# Side-chain changes in a minibinder facing a basic, partly nonpolar surface

A surface that mixes positive charges, nonpolar side chains and strand backbone poses a chemical problem: a partner must displace water without leaving polar groups unsatisfied. The ArnR1-like winged helix-turn-helix domain-containing protein of Ignicoccus hospitalis presented such a site to a 78-residue helical minibinder. All structures and outcomes described here were computed predictions, untested by experiment.

Target sequence: MKDLWLLPLLLCFADDPSSAGELSTCLGLPSSRTKTLIYYARKAGYIKKKENTYELTEKGKELVESFEVVERKGKRLKVKGKDGCFLVFVRKRNVKVLRVPCS

Starting binder: MTIEELIDALEASVPKPDEDSIDIGVDAMQKMQEEDISDETFDRAYNAMMAVVDKVGDKVDKEMVEAVKAAFIARKNQ

Each variant was made from, and compared with, the best design so far, called the template.

## E to R at position 19 and E to A at position 63

Binder E19, on helix 2, formed salt bridges with target R91 and K92, as E63, on helix 4, did with target K73 and R76. For the binder carrying both changes, predicted association was disfavored relative to the template. Both replacements only grazed the target, suggesting a cost from lost charge pairing.

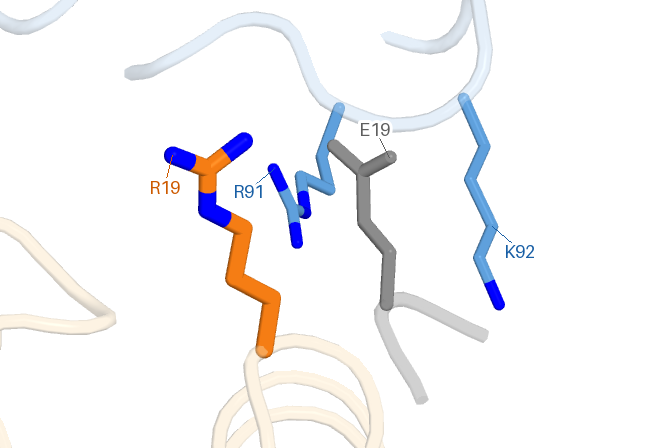
E to R at position 19, with the old side chain gray, the new one orange, and target R91 and K92 blue. Dashes in these pictures mark polar contacts in a single prediction; the discussion ignores those that don't recur across predictions.

## D to E at position 23 and A to P at position 67

Binder D23 paired with target R91 and rested against K96, while binder A67 brushed target R76 and L87. With both changes applied, modelled binding was reduced. E23 kept the salt bridge and P67 met target L87, but binder M64 and V68 left target F89. Proline may have distorted helix 4, although its effect was not isolated.

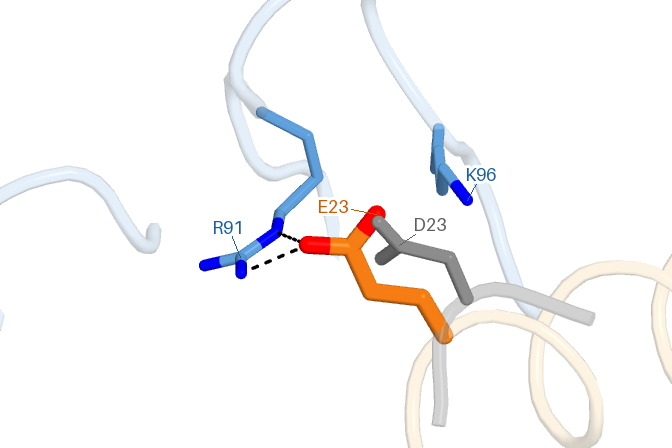
D to E at position 23, beside target R91 and K96.

## M to L at position 29 and Q to K at position 33

Binder M29 lay against target L98, and Q33 hydrogen-bonded to the backbone of target R99. The prediction for this pair was greatly impaired binding. The variant could not be placed reliably, so no contacts explained the result, though lysine near target R99 might have been repelled.

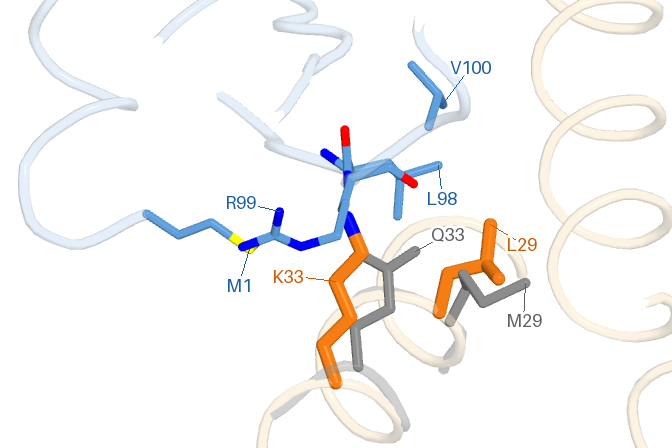
The changes at positions 29 and 33, laid onto the template's pose near target L98, R99 and V100.

## V to E at position 60 and E to Y at position 63

Binder V60 had no persistent contact, whereas E63 paired with target K73 and R76. This variant showed enhanced predicted binding and became the template. In a shifted pose, E60 formed a salt bridge with target K73 and a backbone hydrogen bond to R76, while Y63 only grazed target K78. Binder D61 now paired with target R76, and M64 reached target L87. Relocating the negative charge probably seated helix 4 better.

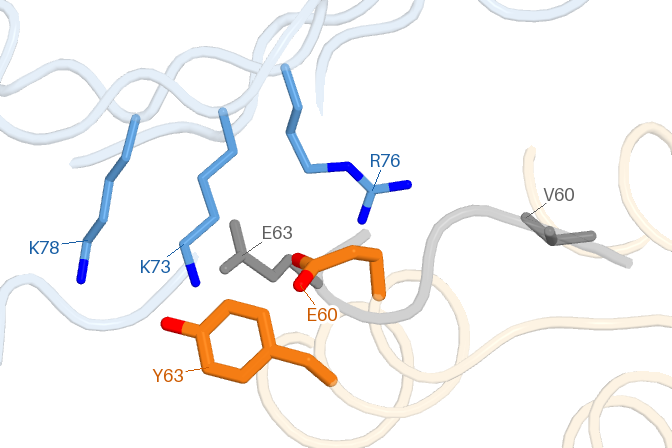
The changes at positions 60 and 63 near target K73, R76 and K78, with the old binder laid onto the new pose.

## Q to D at position 30

Binder Q30 hydrogen-bonded to the backbone of target V97 and lay against V97 and L98. With aspartate, computed association was strongly disfavored. D30 scarcely reached either residue, and binder E60 lost its salt bridge and hydrogen bond. The shorter side chain, lacking an amide donor, apparently could not engage the target strand.

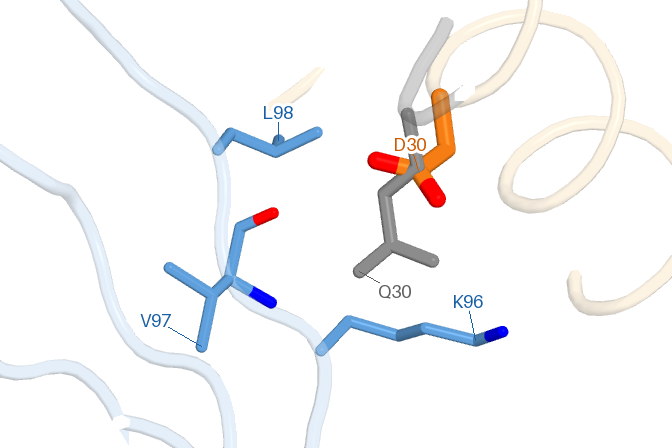
Q to D at position 30, beside target K96, V97 and L98.

## M to P at position 64 and A to V at position 67

Binder M64 nestled among target L87, F89 and L98, and A67 touched target V100. With these changes applied, modelled binding was greatly reduced. V67 added target L87, but P64 met only target R76 and L87. Losing methionine's nonpolar reach, perhaps compounded by helix strain, was the likely cost.

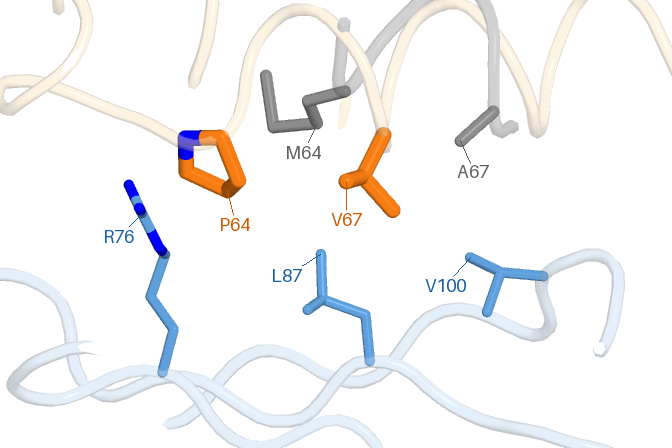
The changes at positions 64 and 67 near target R76, L87 and V100, with the old binder laid onto the new pose.

## D to E at position 23

Binder D23 paired with target R91 and leaned on K92. The prediction for glutamate alone was severely impaired binding. The salt bridge survived, but binder E60 lost its bonds to target K73 and R76. One extra methylene may have displaced the binder enough to disturb helix 4.

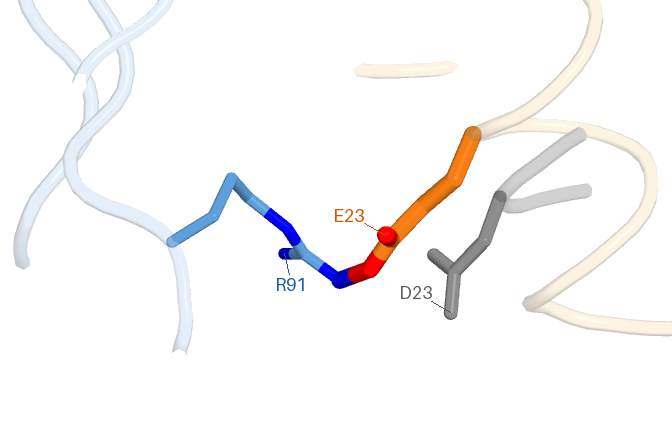
D to E at position 23 near target R91, with the old binder laid onto the new pose.

## M to F at position 29

Binder M29 rested on target L98. The phenylalanine variant showed enhanced predicted binding and became the template. F29 only skimmed that leucine, while binder Y63 gained contact with target L87. The ring's own contacts did not explain the gain.

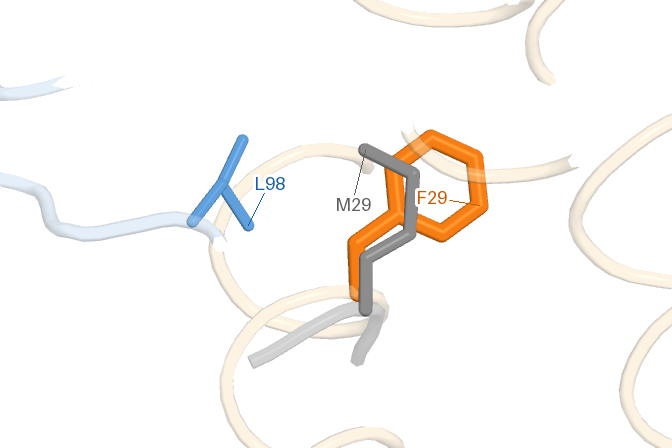
M to F at position 29, beside target L98.

## D to A at position 23

Binder D23 touched target R91 and K92, forming a salt bridge with the former. For the binder carrying alanine, predicted association was strongly disfavored. No dependable pose emerged. Together with the glutamate variants, this suggested that both charge and length mattered here.

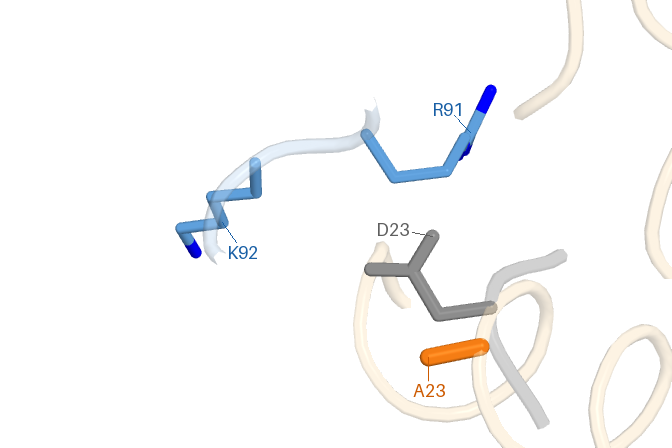
D to A at position 23, beside target R91 and K92.

## V to T at position 26 and A to V at position 71

Binder V26 contacted target F89 and K96, and A71 contacted target V100. With both changes applied, modelled binding was enhanced, and both entered the template. T26 added target L98, while V71 spread across target R99, V100 and P101. Broader packing probably helped, though neither change could be credited alone.

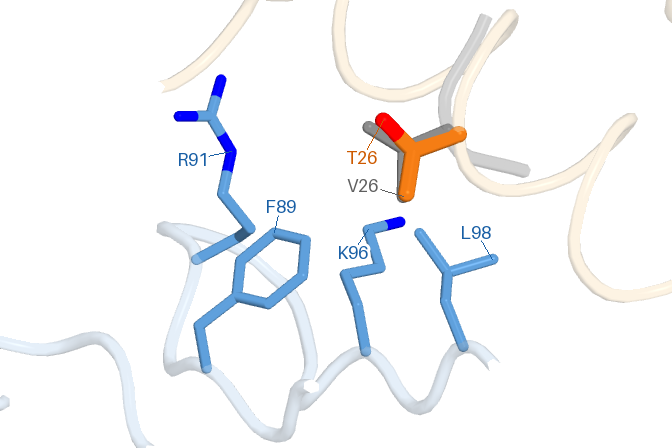
V to T at position 26, among target F89, R91, K96 and L98.

## T to L at position 26 and F to M at position 29

Binder T26 touched target F89, K96 and L98, and F29 grazed that same leucine. The prediction was essentially unaltered binding, so the template stayed. L26 lay against target R91 and K96, and M29 remained marginal. Leucine seemingly traded one set of contacts for a comparable one.

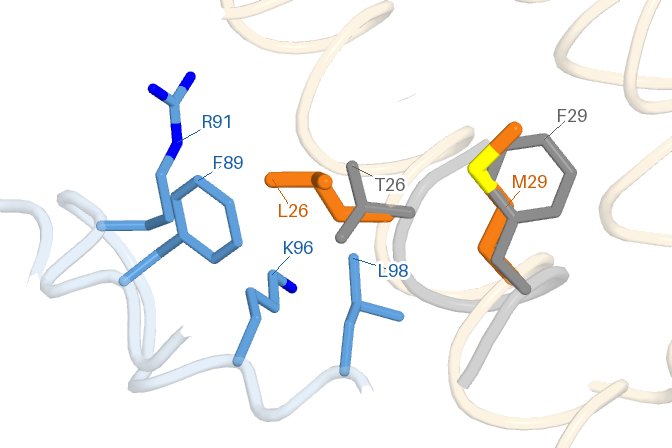
The changes at positions 26 and 29, among target F89, R91, K96 and L98.

## Q to Y at position 30 and M to Y at position 64

Binder Q30 bonded to the backbone of target V97, and M64 lay on target L87 and L98. This variant showed sharply diminished predicted binding. The pose shifted, Y30 lost the hydrogen bond, Y64 met target F89 and L98, and binder D23 parted from target R91. The rings were probably too bulky for the original arrangement.

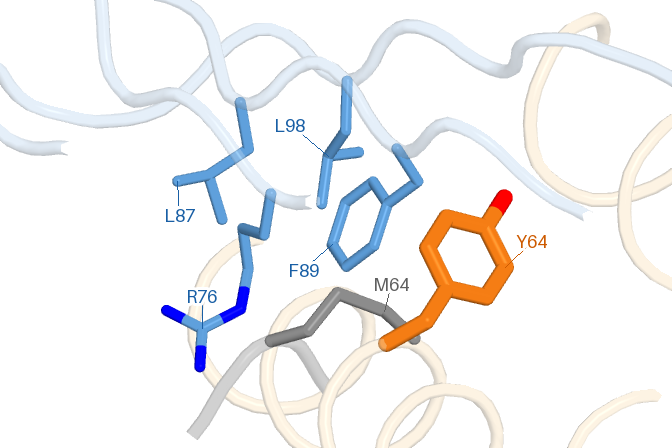
M to Y at position 64, among target R76, L87, F89 and L98.

## T to W at position 26 and Q to E at position 30

Binder T26 sat against target F89, K96 and L98, a helical turn from Q30 and its bond to target V97. With both replaced, computed association was strongly disfavored. E30 kept the backbone bond and W26 added target R91, but binder E60 left target R76 and M64 left target L98. Tryptophan's bulk may have dislodged helix 4, though the new charge could also have contributed.

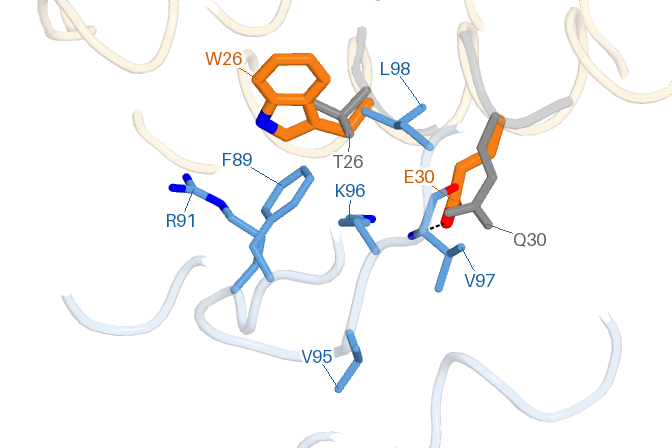
The changes at positions 26 and 30, among target F89, R91, K96, V97 and L98.

## D to L at position 27 and Q to M at position 30

Binder D27 formed a salt bridge with target K96, and Q30 bonded to target V97. With these changes applied, modelled binding was reduced. L27 made no lasting contact, and M30 rested on target K96 and L98. Nonpolar packing apparently could not replace the lost polar interactions.

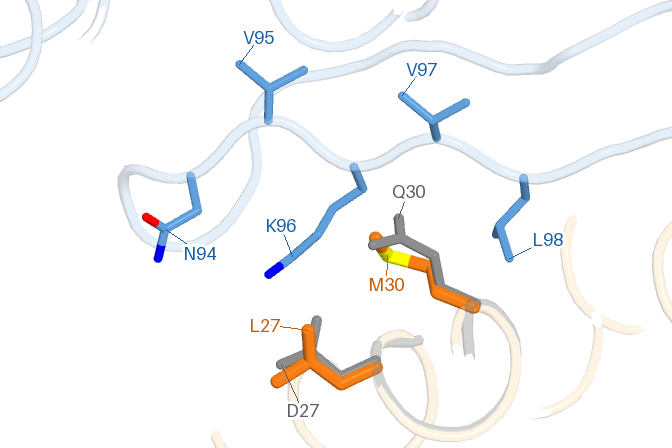
The changes at positions 27 and 30, along target N94 to L98.

## T to L at position 26

Binder T26 contacted target F89, K96 and L98. The prediction for leucine alone was about unaltered binding, and the template was retained. L26 exchanged target L98 for R91, suggesting room for a moderately larger side chain.

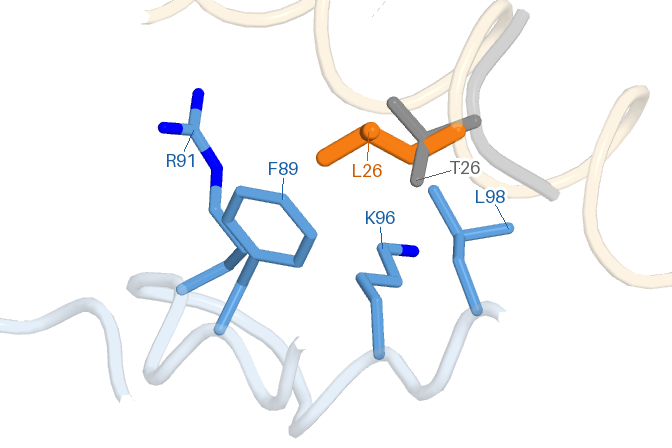
T to L at position 26, among target F89, R91, K96 and L98.

## D to E at position 27 and F to L at position 29

Binder D27 paired with target K96, and F29 brushed target L98. This variant showed greatly diminished predicted binding. E27 kept the salt bridge and L29 the faint contact, so the contacts left the loss unexplained.

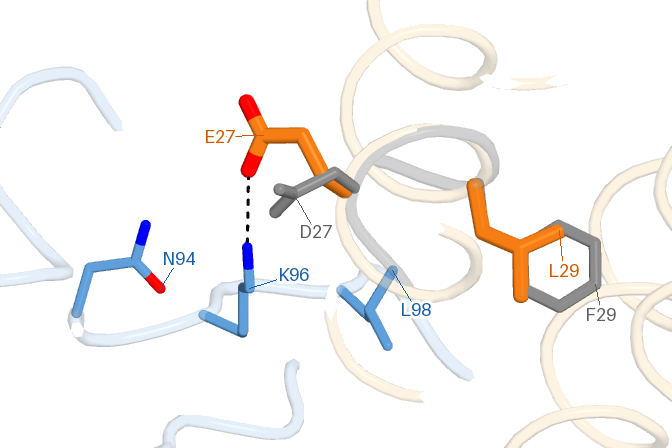
The changes at positions 27 and 29, near target N94, K96 and L98.

## The resulting design and what the predictions favored

The best design combined V to T at position 26, M to F at 29, V to E at 60, E to Y at 63 and A to V at 71. Its predicted binding was far better than the starting binder's, and its interface was confidently modelled.

Final binder: MTIEELIDALEASVPKPDEDSIDIGTDAFQKMQEEDISDETFDRAYNAMMAVVDKVGDKEDKYMVEAVKAVFIARKNQ

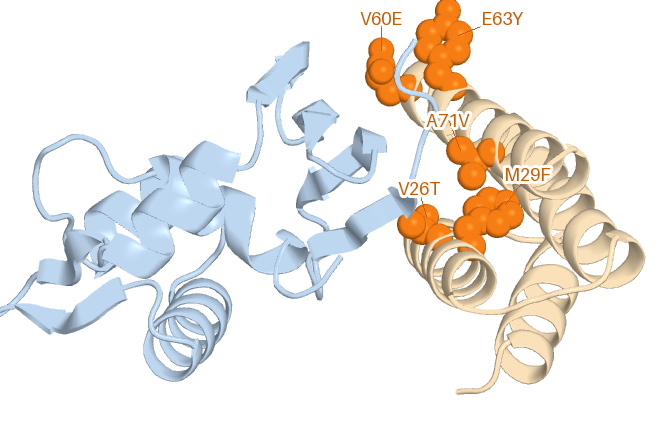
The final complex, with the target pale blue, the binder pale orange, and side chains that differ from the start as orange spheres.

On binder helix 2, the predictions favored aspartates at 23 and 27, facing target R91 and K96, and glutamines at 30 and 33, bonding to the backbone of target V97 and R99. Single changes supported this most directly at 23 and 30. Position 26 accepted threonine or leucine. Phenylalanine suited 29, although its advantage over methionine was not seen alongside L26.

On helix 4, they favored acids at 60 and 61 for target K73 and R76, flexible methionine at 64 for target L87 and L98, and small nonpolar residues at 67, 68 and 71 along target L98 to P101.

They argued against lengthening or removing the acid at 23 and against giving up the amide at 30. Prolines in helix 4, large aromatics at 26 or 64, leucine at 29 and added positive charges also appeared unfavorable, although each was tried only alongside another change.